The starting design is a 126-residue nanobody (VHH) directed at a Dabb family protein from Clostridium.

Target sequence: MIRHIVSWNYREDLSKEENYKNARKVKEDLEGLKDKIEGIKFIEVIIDPIKSCTADVILISEFETMKELDYYQVHDEHVKVGKFIRANLTNRQCIDYEF

Starting design: AVQLQASGGGFVQPGGSLRLSCAASGFTKGYNIMGWFRQAPGKEREFVSAINLVLDYIYYADSVKGRFTISRDNSKNTVYLQMNSLRAEDTATYYCARGSPSYRTFRRGTSAKIVWGQGTQVTVSS

Here is the predicted structure of the unmutated complex.
Amino acid sequence: MIRHIVSWNYREDLSKEENYKNARKVKEDLEGLKDKIEGIKFIEVIIDPIKSCTADVILISEFETMKELDYYQVHDEHVKVGKFIRANLTNRQCIDYEF
Amino acid sequence: AVQLQASGGGFVQPGGSLRLSCAASGFTKGYNIMGWFRQAPGKEREFVSAINLVLDYIYYADSVKGRFTISRDNSKNTVYLQMNSLRAEDTATYYCARGSPSYRTFRRGTSAKIVWGQGTQVTVSS
């Protein structure tokens, strides 16, 4: 199994309300990929992390193998969501590991 | 535009076998799930089987598990449905389908992102 974790921060030049609206859209669009992209075992986006968390938006996802993760990452539906994310969030960090 | 050509239907006695084929032509990029639905007279169209042609994930309706086998050729443009131990309730028009959504959405048969072939008749009767 592969766990794919990605975190982002809010844009400093946007209001709290606008950043949260974008975070809700990111959650909706990424979690909706489970109906559009085969091979996603688990997907959840956290937009209300606890106060000790330095990230503002967190993707947690799981895939059977690297083949499924690669299929997800290059998929046109994921690429569309990625464009919105790159325009509206910052400081992307990625944690990938096998378990 | 994806185009689908189904063949292999016919008349068979209970317990018999048939093999359906569906060949895809045209632009198939991104249309990675392909499979079969069926519709008996007076009934709604129902899911039978599908394969994700990139991941090789295979799915069956509960009513056909163990009796039907889906497979594909090396080109990933043709899928086959080997139907064994046929029963009267398998009598239907069988439709080949190919689409871009995941299995969860594909199996419902209602997405506009599914392309449909012409049906081929399968009749199981004494």

All structures here are computed, and the effect of each replacement is inferred from those predictions rather than measured. Numbering is sequential along each chain, without an antibody scheme.

The nanobody sits across a target loop, I37 to G39, and nearby helices. Its CDR2 faces target E38, K67, E68 and Y71, while N32 of CDR1 also hydrogen bonds to Y71. Its CDR3 runs along target K34 to E38 and reaches E77. Each trial makes one replacement in the working design, the best binder so far, and only an improvement is carried forward.

## Trial 1: Y59E

Against the starting design, Y59E is predicted to leave the nanobody a far poorer binder. In CDR2, Y59 rests against target E38 and hydrogen bonds to it. The glutamate variant has no reliable placement on the target, so its contacts are unknown. Plausibly, losing the ring and hydroxyl is made worse by bringing a negative charge up to another.

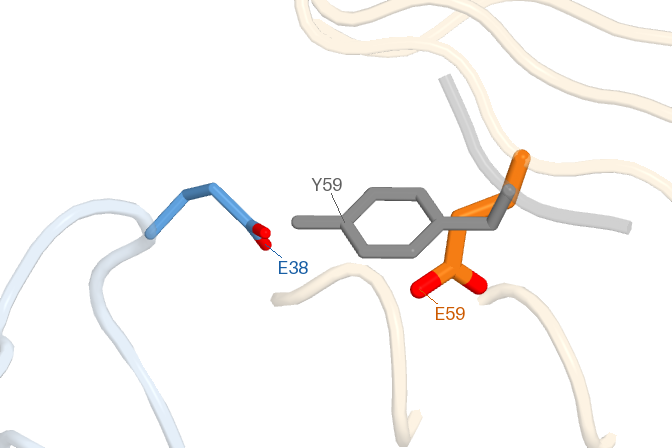
Y59E beside target E38, with the old side chain in gray, the new one in orange and the target in blue. Each close-up shows one of several predicted models, with close polar atoms joined by dashes; the text goes by what most predictions agree on, which may be fewer bonds.

## Trial 2: S102A

The S102A form is predicted to grip the target more tightly. In CDR3, S102 hydrogen bonds to the backbone of target K34 and D35. Alanine gives up those side-chain bonds but keeps the backbone-to-backbone bond with D35 and the fit against D35, K36 and I37. A hydroxyl must shed water to enter an interface, and here its bonds may not repay that cost. S102A joins the working design.

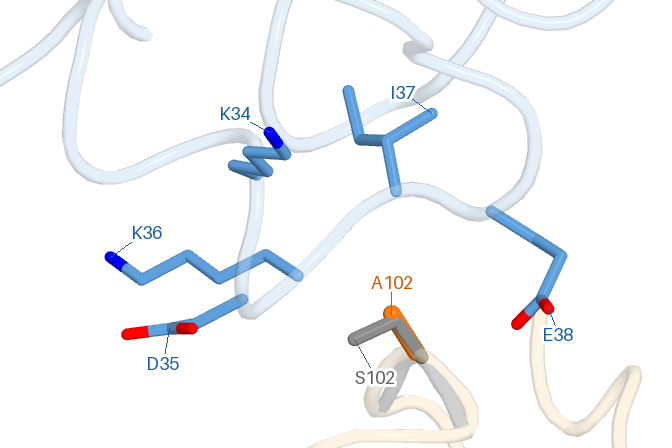
S102A with target K34, D35, K36, I37 and E38.

## Trial 3: Y57F

The predicted consequence of Y57F for complex formation is a loss. At this CDR2 position both rings lie against target E38 and E68, but phenylalanine lacks the hydroxyl that hydrogen bonds to E68. Since the ring contacts survive, the missing bond is the likely cause.

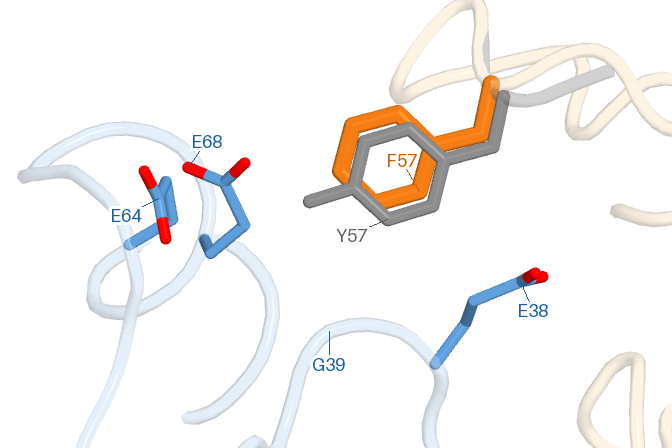
Y57F with target E38, G39, E64 and E68.

## Trial 4: Y59L

Compared with the working design, Y59L is expected to make a poorer binder. Leucine cannot reproduce tyrosine's hydrogen bond to target E38, and how this variant sits is uncertain. Together with Y59E, it suggests that neither an acid nor a plain hydrophobic group can stand in for a ring bearing a hydrogen bond donor.

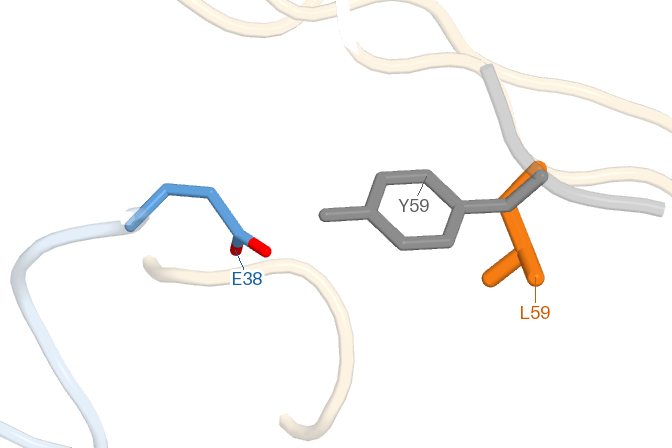
Y59L beside target E38.

## Trial 5: P101W

The P101W form is modelled as holding the target more tightly. In CDR3, P101 only grazes target D35 and K36, whereas tryptophan lies against K36 and E77 and hydrogen bonds to E77. Next door, binder A102 gains a backbone bond with target K36 and trades its packing against D35 for E38, while binder Y103 loses its backbone bond to E38.

The broad indole probably helps by covering the hydrocarbon stem of the target lysine, though the neighbouring shifts may contribute. P101W is carried forward with S102A.

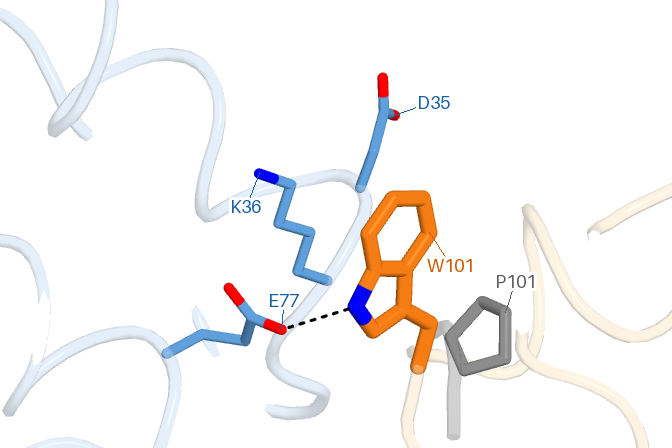
P101W with target D35, K36 and E77.

## Trial 6: Y57H

For Y57H, the computed effect on complex formation is essentially nil. Histidine keeps the hydrogen bond and contact with target E68 but no longer touches E38. Elsewhere, binder Y103 regains its bond to target E38, binder N52 and W101 lose theirs to E38 and E77 respectively, and binder A102 loses contact with E38.

Set beside Y57F, this suggests that bonding to target E68 matters more than which ring is present. The working design retains Y57.

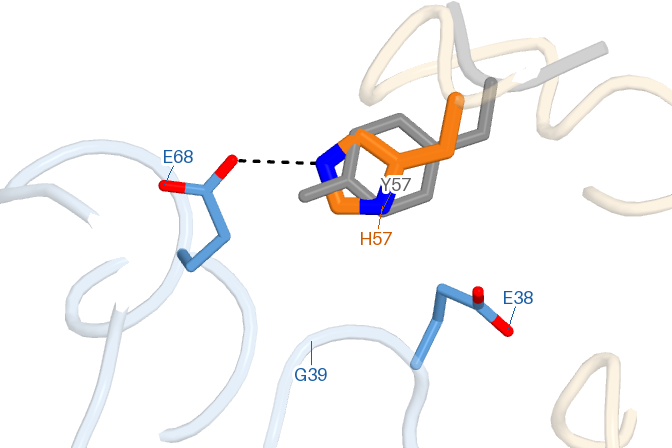
Y57H with target E38, G39 and E68.

## Trial 7: W101G

Against the working design, W101G is predicted to give a much poorer binder. Glycine merely brushes target K36 and has none of tryptophan's contact with E77. Binder A102 also loses its backbone bond to target D35 and its contact with E38, and binder N52 loses a bond to target Y71. Besides removing surface, glycine may loosen a loop that tryptophan or proline holds more steadily.

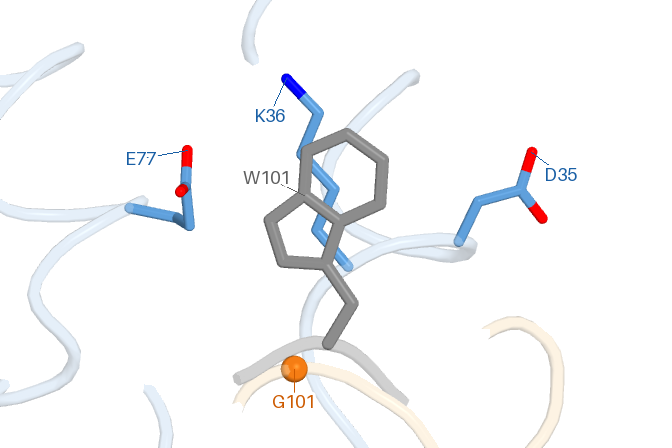
W101G with target D35, K36 and E77.

## Trial 8: L55V

The L55V form is expected to grip less tightly. In CDR2, L55 nestles among target E38, K67, E68 and Y71, but the shorter valine reaches only E38 and Y71. Binder Y103 gains a backbone bond to target E38, while binder N52 and W101 lose their bonds to E38 and E77. Both side chains are hydrophobic, so the difference probably lies in reach and shape.

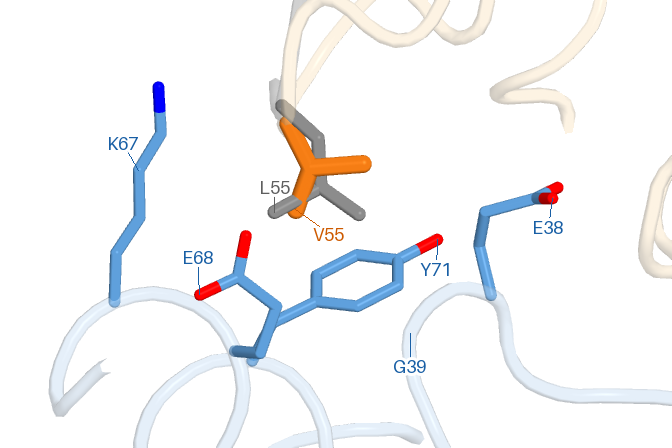
L55V with target E38, G39, K67, E68 and Y71.

## Trial 9: R104Y

R104Y brings a predicted loss in complex formation. In CDR3, R104 lies along target K34 and D35 and forms a salt bridge with D35, whereas tyrosine finds no lasting contact. What arginine contributes appears to outweigh any repulsion from the positive charge of K34.

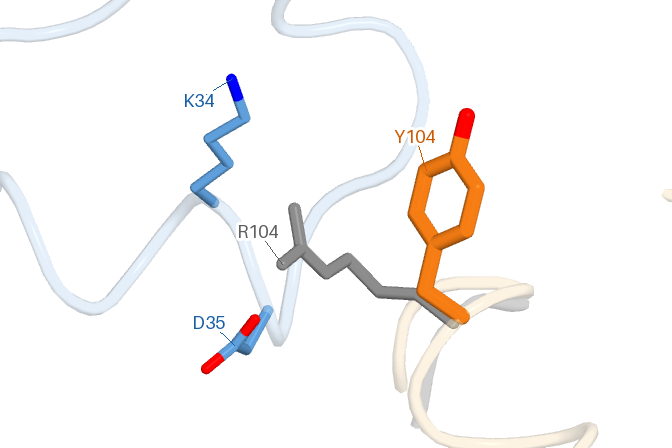
R104Y with target K34 and D35.

## Trial 10: A102Y

Relative to the working design, A102Y is computed to make a far poorer binder. Binder A102 tucks against target K36, I37 and E38, its backbone bonded to those of D35 and K36. With tyrosine, no dependable bound arrangement emerges. Backbones that approach so closely probably leave no room for a large ring.

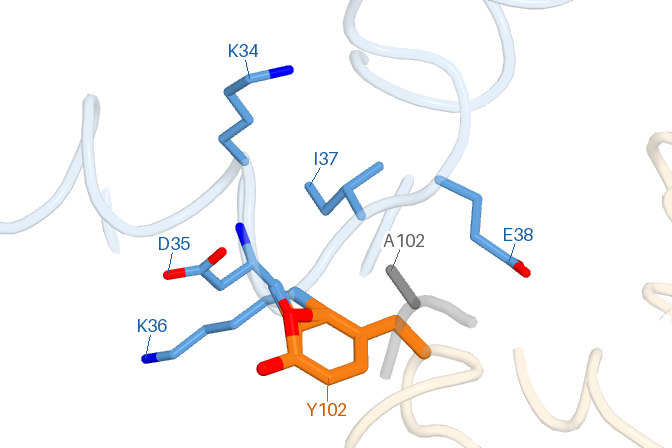
A102Y with target K34 through E38.

## Trial 11: A102P

The A102P form is predicted to hold the target less tightly. Proline touches target D35, K36 and E38, but alanine's backbone bonds and its contact with I37 are gone. Binder W101 loses its bond to target E77 and binder R104 leaves K34, although binder L55 gains a backbone bond to K67. Proline has no amide hydrogen to donate and restricts the backbone, so it likely spoils the pairing despite its modest size.

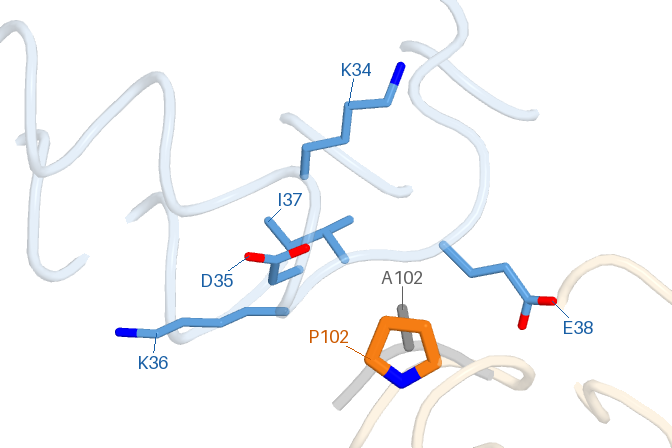
A102P with target K34 through E38.

## Trial 12: N52K

The modelled consequence of N52K for complex formation is a large loss. In CDR2, N52 touches target E38 and hydrogen bonds to both E38 and Y71. The lysine variant cannot be placed with any certainty. Its long, charged side chain may fit this spot badly, a reminder that a nearby acid does not guarantee a useful salt bridge.

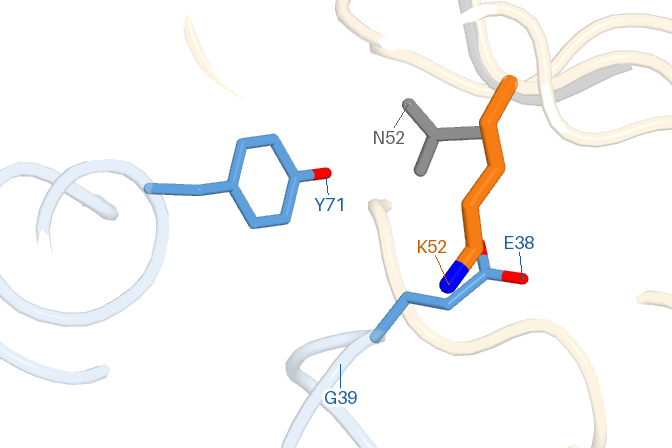
N52K laid onto the working design's pose, with target E38, G39 and Y71.

## Trial 13: L55N

Against the working design, L55N is predicted to leave a much weaker binder. Leucine spans target E38, K67, E68 and Y71, while the asparagine variant yields no trustworthy pose. Asparagine is similar in size but polar. With L55V, this suggests that the site needs hydrophobic character as well as reach, since even charged target residues offer nonpolar stems.

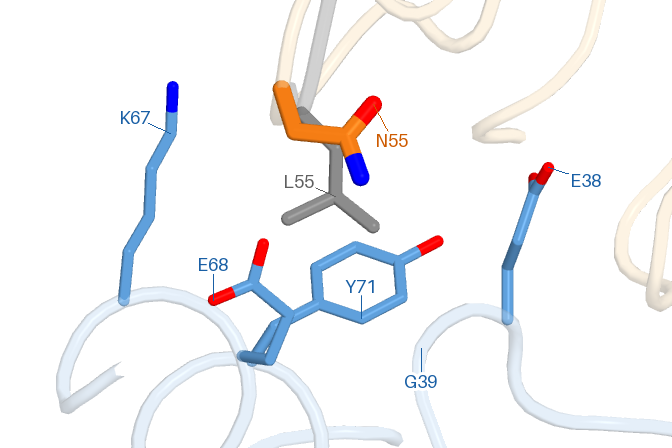
L55N laid onto the working design's pose, with target E38, G39, K67, E68 and Y71.

## Trial 14: N52H

The N52H form is predicted to grip more tightly. Histidine gives up the hydrogen bond to target E38 but still touches it, and now rests against Y71 as well as bonding to it. Binder Y103 regains its backbone bond to target E38, and binder W101 loses its bond to E77. A compact polar ring may fill this space better than asparagine without lysine's length and charge. N52H enters the working design.

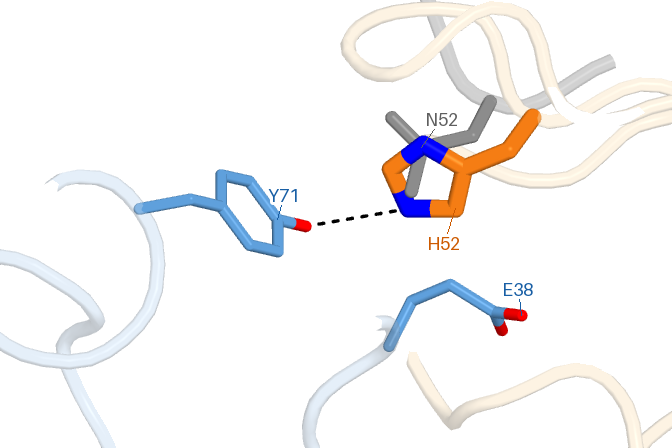
N52H with target E38 and Y71.

## Trial 15: R104K

For R104K, the expected result is a loss in complex formation. Lysine keeps the salt bridge to target D35 but not arginine's close fit along K34 and D35, and a new salt bridge between binder D56 and target K67 does not compensate. Charge alone seems insufficient, and arginine's flat guanidinium group probably supplies useful surface.

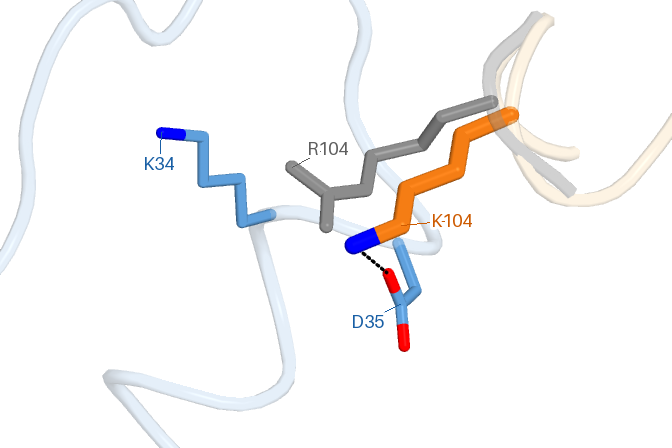
R104K with target K34 and D35.

## Trial 16: T105H

Compared with the working design, T105H is predicted to make a poorer binder. In CDR3, T105 hydrogen bonds to the backbone of target D35, whereas histidine only leans on that residue. Binder R108 gains a salt bridge to D35, but this apparently cannot make up for threonine's bond.

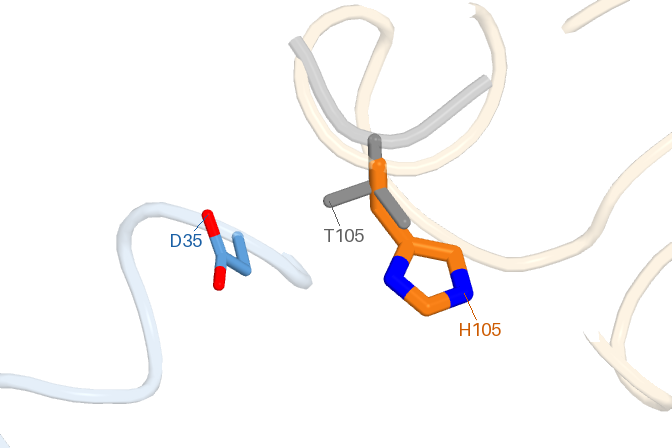
T105H beside target D35.

## What the target wants

The best design overall carries N52H/P101W/S102A. It is predicted to bind far better than the start, and its interface is modelled with confidence.

Final design: AVQLQASGGGFVQPGGSLRLSCAASGFTKGYNIMGWFRQAPGKEREFVSAIHLVLDYIYYADSVKGRFTISRDNSKNTVYLQMNSLRAEDTATYYCARGSWAYRTFRRGTSAKIVWGQGTQVTVSS

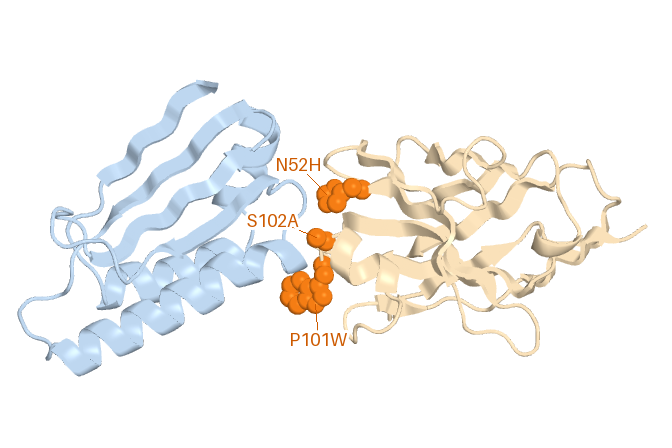
The final complex, with the target in pale blue, the binder in pale orange and the N52H/P101W/S102A side chains as orange spheres.

In CDR2, the predictions favor a compact polar ring at 52 against target E38 and Y71, and leucine at 55 reaching across to K67 and E68. They also favor a ring at 57 that can hydrogen bond to target E68, and tyrosine at 59 for E38. CDR1 adds contacts that no trial tests, from K29 to target D76 and from N32 to Y71.

In CDR3, they favor a large aromatic at 101 over target K36, and alanine at 102, small enough for backbone pairing with D35 and K36. Arginine at 104 and threonine at 105 engage the side chain and backbone of target D35, respectively.

The predictions argue against lysine at binder position 52, a shorter or polar residue at 55, glycine at 101, and bulk or proline at 102. They also discourage giving up arginine at 104 or the hydrogen bonds at 57, 59 and 105. Although this target surface is rich in charge, the predictions favor close fit and well-placed hydrogen bonds over charge matching alone.